# Mutating a nanobody against a bacterial carrier domain

The starting design was a 124-residue nanobody directed at a bacterial carrier domain-containing protein. All structures and outcomes here came from prediction rather than measurement, and real binding may differ.

Target sequence: MTQQDIFELIVANTREIMPGLDQHSFKPEDRLADLGANSIDRADIVMMTLEALSLRIPLVELANARNIGELSALLHAKCA

Starting nanobody: QVQLVESGGGLVQAGGSLTLSCVASGRTVSDYQVGWFRQAPGKEREFVAAISRGGGSTNYADSVKGRFTISRDDAKNTVYLQMNSLKPEETAVYYCAAILVLRLTSRAAVYSYWGQGTQVTVSS

Residues are numbered sequentially along each chain, without an antibody numbering scheme.

The nanobody met an acidic, largely helical surface, mostly through CDR3. Its I99 and V110 rested on target A12, L100 on M1, L102 on E51 and A52, and S112 and Y113 on E8. Binder R103 formed a salt bridge with target E16, and R107 with both E16 and D22. R107 and A109 also hydrogen-bonded to target R15. Target D5 engaged Y113 and CDR1's R27, while framework Q1 touched target Q4.

## Design 1: G55D

With G55D, the nanobody was predicted to bind far better than the starting design. This CDR2 position made no steady target contact as either residue, although binder V110 gained packing against target E16. Aspartate restricts a backbone more than glycine and may have steadied the loop, but the contacts did not explain so large a gain. G55D was carried forward.

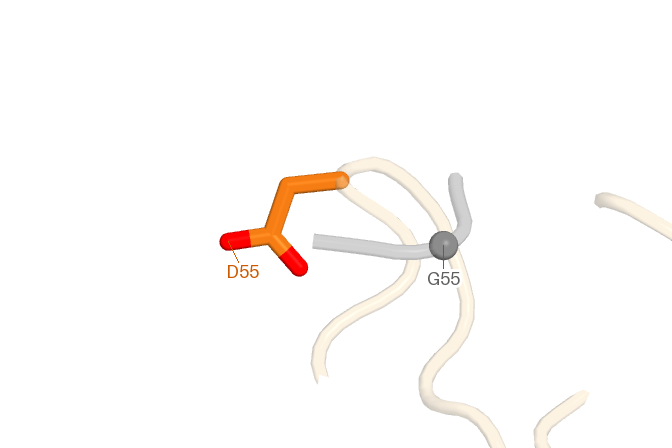
G55D with the old binder laid onto the new pose, the old residue gray and the new orange; target residues, blue in close-ups, are too distant to appear. In every panel, a dashed line is a polar contact in that particular model; a bond that most other predictions lack is treated as absent in the text.

## Design 2: A109G

All told, the A109G variant was expected to bind much more weakly than the best design so far. In CDR3, alanine had lain against target D22 while its backbone hydrogen-bonded to R15. With glycine, no reliable pose emerged. Losing the methyl group probably both removed packing and loosened that backbone.

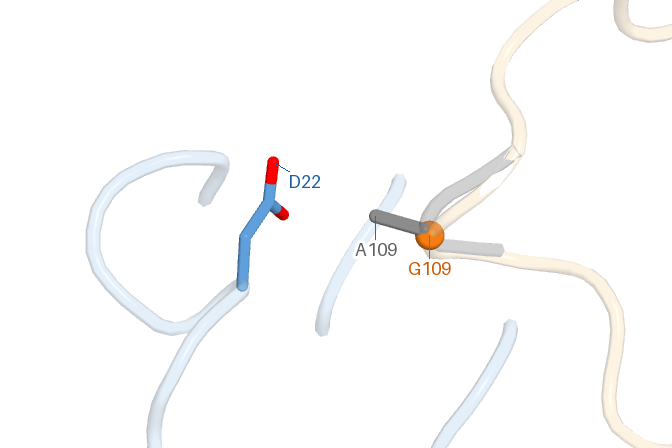
A109G laid onto the earlier pose, with target D22.

## Design 3: L102P

L102P likely made a far poorer binder than the best design so far. Proline kept this CDR3 position's contact with target E51, but binder L100 lost its packing against D5, and V101 against A12. The ring's constraint on the backbone may have displaced these neighbors.

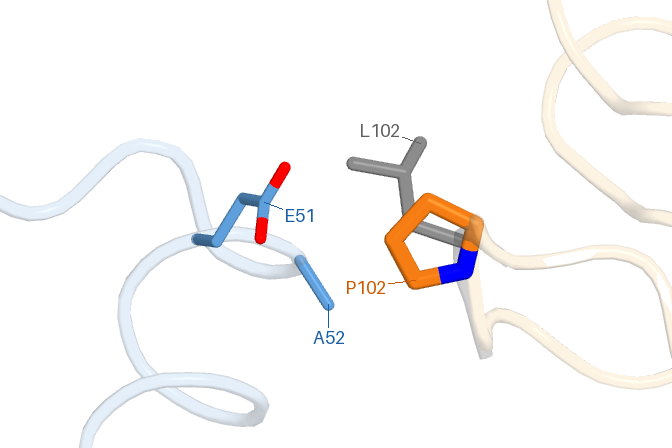
L102P with target E51 and A52.

## Design 4: R107K

For R107K, predicted binding was far looser. The CDR3 arginine had bridged to target E16 and D22 and hydrogen-bonded to the R15 backbone, whereas the lysine variant could not be placed with confidence. Positive charge alone seemed insufficient, perhaps because arginine's broad guanidinium group can serve several partners at once.

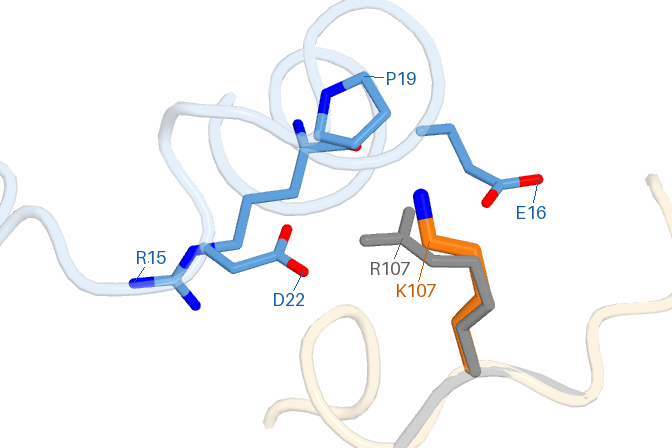
R107K laid onto the earlier pose, with target R15, E16, P19 and D22.

## Design 5: L102H

With L102H, the nanobody was predicted to bind far worse. Leucine had rested against target E51, and histidine left the complex without a dependable pose. A flat, polar ring was presumably a poor substitute for a branched hydrocarbon.

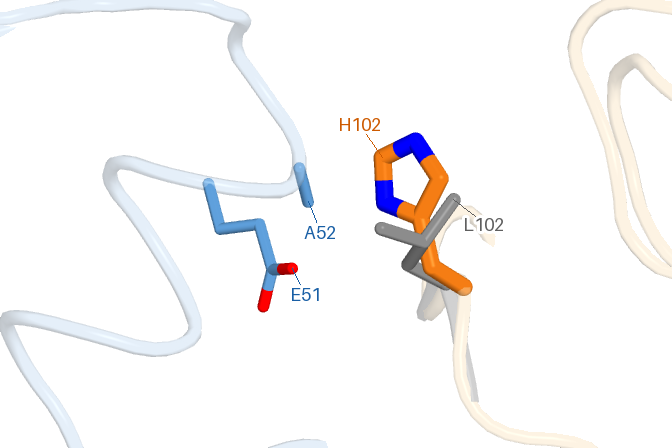
L102H laid onto the earlier pose, with target E51 and A52.

## Design 6: V101I

Overall, the V101I variant was expected to bind much more weakly. This CDR3 valine had sat against target A12, and isoleucine yielded no convincing complex. Since the mutation added just one carbon, the space against the helix appeared tightly limited.

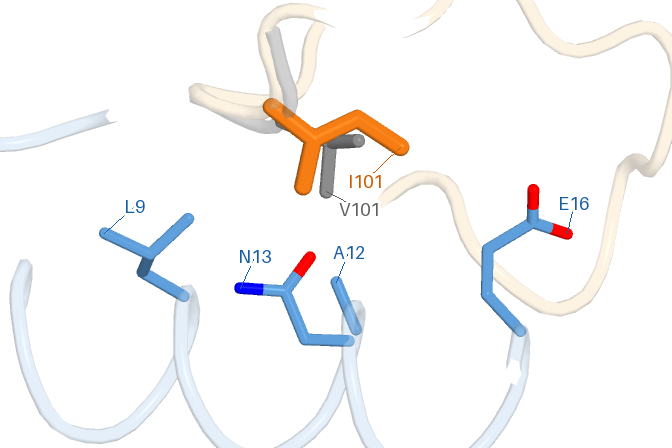
V101I laid onto the earlier pose, with target L9, A12, N13 and E16.

## Design 7: L102S

L102S likely gave a much poorer binder. Leucine's contact with target E51 gave way to an uncertain pose. Small, polar serine probably could not supply the nonpolar surface that leucine offered to the target helix.

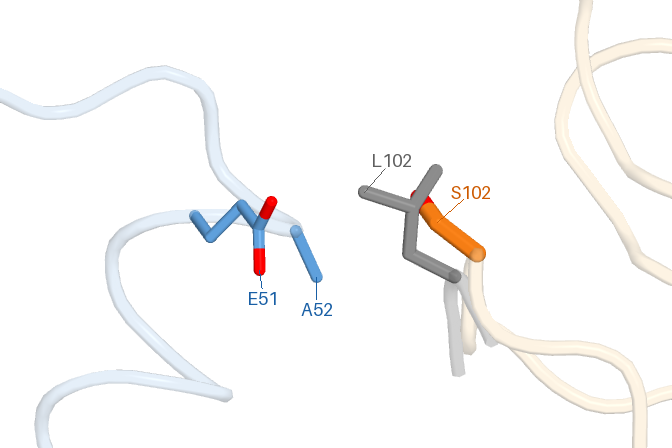
L102S laid onto the earlier pose, with target E51 and A52.

## Design 8: R103T

For R103T, predicted binding was about level with the best design so far. Although this CDR3 arginine had paired with target E16 at the start, it had no steady contact in the G55D background, and neither did threonine. Its charge appeared dispensable, but the mutation offered no gain and was not kept.

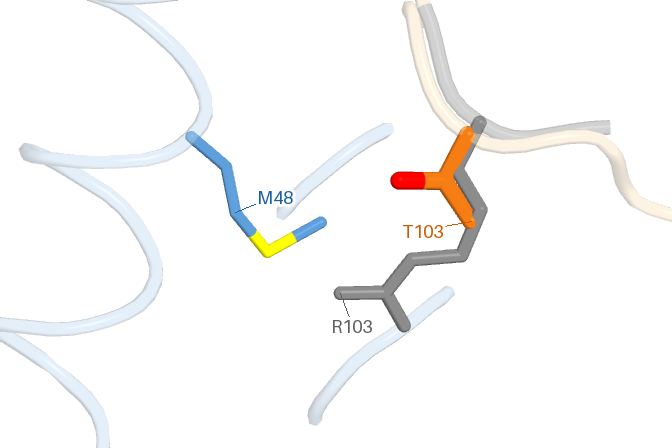
R103T with target M48.

## Design 9: R53Y

With R53Y, the nanobody was predicted to bind far worse. From CDR2, arginine had hydrogen-bonded to the backbone of target A52, while the tyrosine variant had no trustworthy placement. A stiff aromatic side chain probably could not reproduce the reach and geometry of that bond.

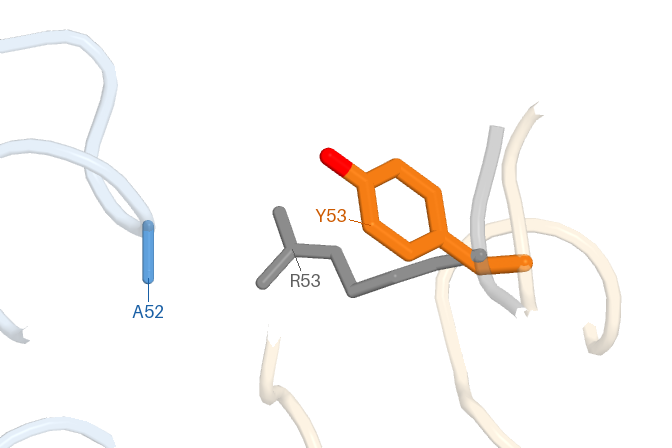
R53Y with target A52.

## Design 10: I99F

All told, the I99F variant was expected to bind much more weakly. The CDR3 isoleucine had lain against target A12, and phenylalanine produced no credible pose. Its ring may have been too bulky to fit beside the helix.

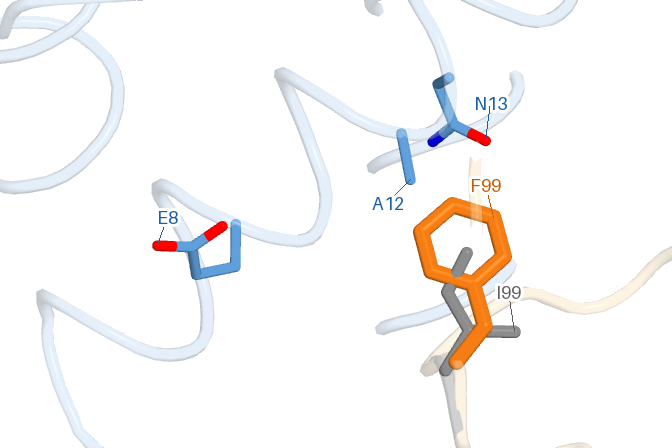
I99F laid onto the earlier pose, with target E8, A12 and N13.

## Design 11: I99V

I99V likely made a far better binder than the best design so far. Where isoleucine had pressed against target A12, valine only grazed it. Together with I99F, this suggested that the position was crowded, and that a smaller side chain let the surrounding loop settle. I99V joined G55D in all subsequent designs.

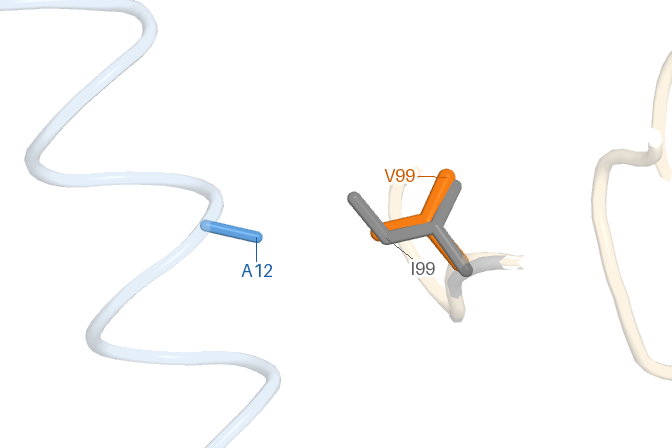
I99V with target A12.

## Design 12: L102D

For L102D, predicted binding was looser than for the double mutant, now the best design so far. Leucine had covered target E51 and A52, whereas aspartate put a negative charge near E51, probably causing repulsion. Binder L100 also lost its contact with target D5, and T105 its hydrogen bond to E16.

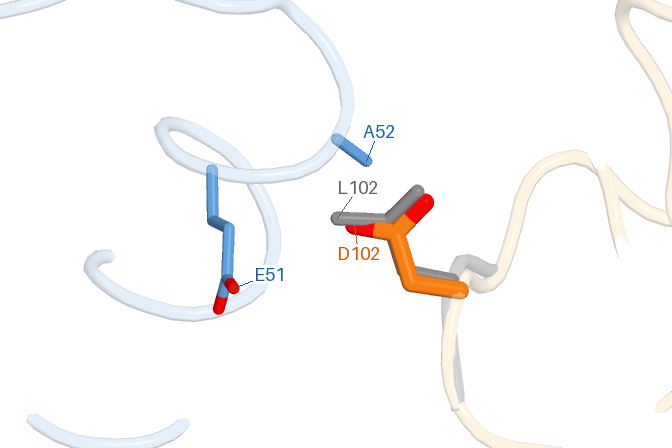
L102D with target E51 and A52.

## Design 13: R107E

With R107E, the nanobody was predicted to bind worse. In this background, arginine had bonded to the target's R15 backbone, leaned on P19 and paired with D22. Glutamate held no steady contact, and binder T105 lost its bond to E16. A carboxylate could not donate arginine's hydrogen bonds and was likely unwelcome near D22.

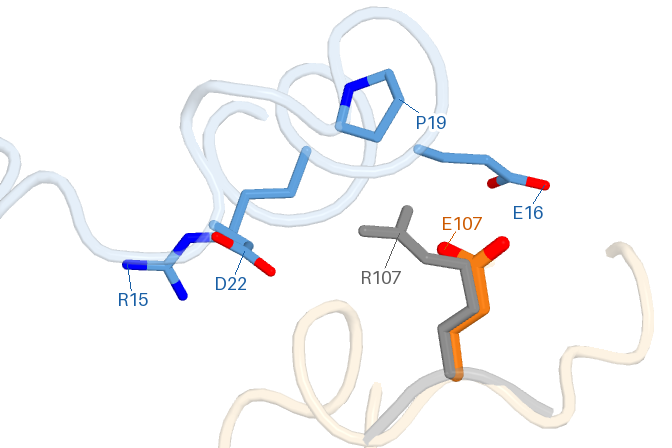
R107E with target R15, E16, P19 and D22.

## Design 14: V99T

On balance, the V99T variant was expected to bind no differently. Like valine, the similarly shaped threonine just brushed target A12. Binder T105 lost its bond to E16, and V110 its packing against R15, without evident cost. Size seemed to matter more than polarity here, and valine was retained.

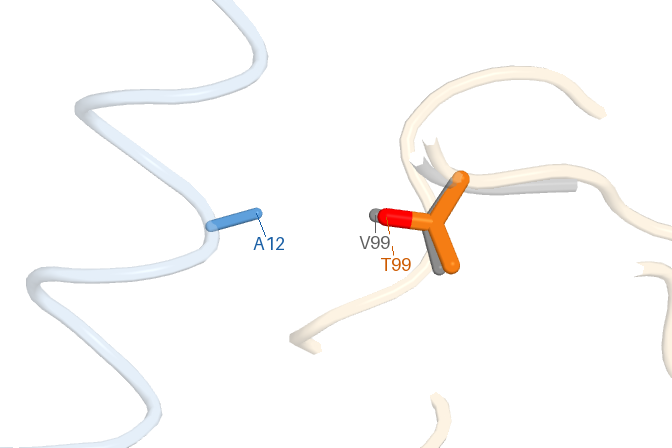
V99T with target A12.

## Design 15: R27H

R27H likely left binding on par with the best design so far. The CDR1 salt bridge to target D5 became a glancing contact. That ion pair may have contributed little, as is common where water competes for charged groups. Arginine stayed.

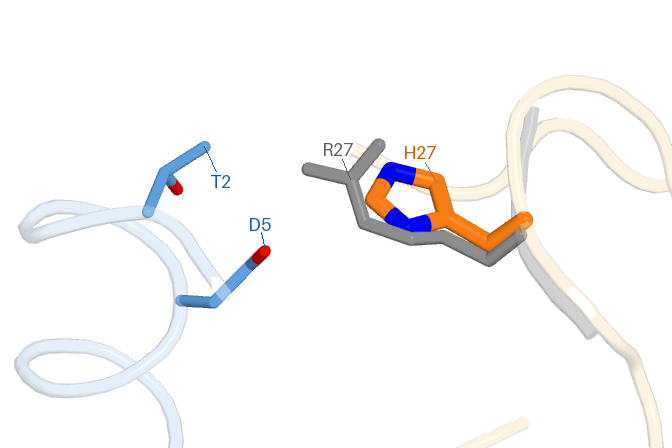
R27H with target T2 and D5.

## Design 16: V101P

For V101P, predicted binding was looser. Proline preserved valine's contact with target A12 and added one with L9, so lost packing did not explain the decline. Like isoleucine, it may have been the wrong shape for a snug site, and it also removed a backbone NH.

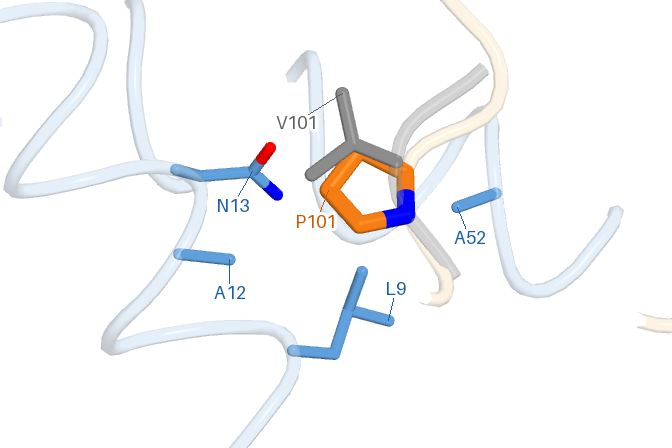
V101P with target L9, A12, N13 and A52.

## Design 17: Y113W

With Y113W, the nanobody was predicted to bind about equally well. Near the end of CDR3, tryptophan kept tyrosine's packing against target E8 but lost the hydrogen bond to D5. That bond was apparently expendable, or offset by the larger ring. The mutation was not adopted.

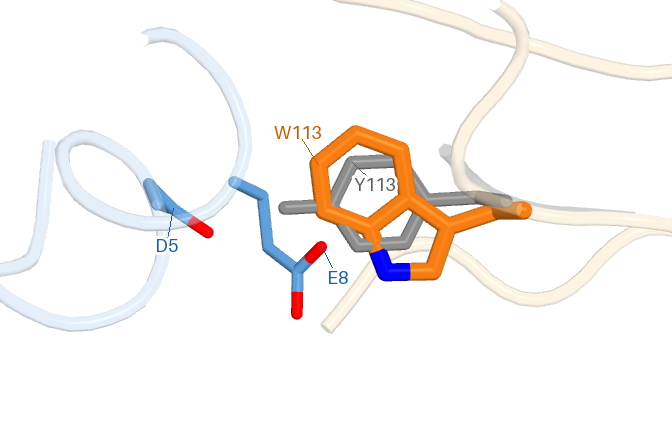
Y113W with target D5 and E8.

## The resulting nanobody

The best design overall was design 11, carrying G55D and I99V. It had a confidently modelled interface and was predicted to bind far better than the starting design.

Final sequence: QVQLVESGGGLVQAGGSLTLSCVASGRTVSDYQVGWFRQAPGKEREFVAAISRGDGSTNYADSVKGRFTISRDDAKNTVYLQMNSLKPEETAVYYCAAVLVLRLTSRAAVYSYWGQGTQVTVSS

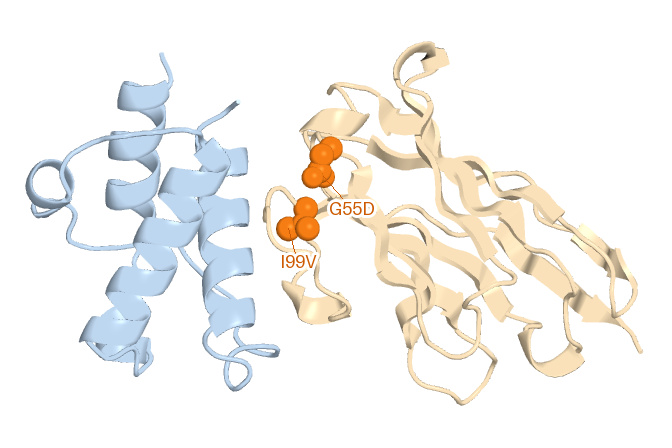
The final complex, with the target pale blue, the binder pale orange and the side chains that differ from the start as orange spheres.

## What this target wants from a binder

The predictions favored a CDR3 fitted closely to the target helix around A12, with binder L100, V101 and V110 supplying nonpolar packing. Valine suited binder position 101, and valine or threonine suited 99. Leucine at 102, against target E51 and A52, outperformed every replacement tried.

The favored polar anchors were binder R107, reaching target D22 and the R15 backbone, and R53, reaching the A52 backbone. Alanine at 109 supported the same patch as R107. Aspartate was preferred over glycine at 55 despite making no steady contact, while positions 27, 103 and 113 each tolerated the one substitution tried.

The predictions argued against extra bulk at binder positions 99 and 101, proline at 101 or 102, polar residues at 102, glycine at 109 and tyrosine at 53. They also disfavored acidic side chains facing target E51 or D22, and even lysine in place of binder R107.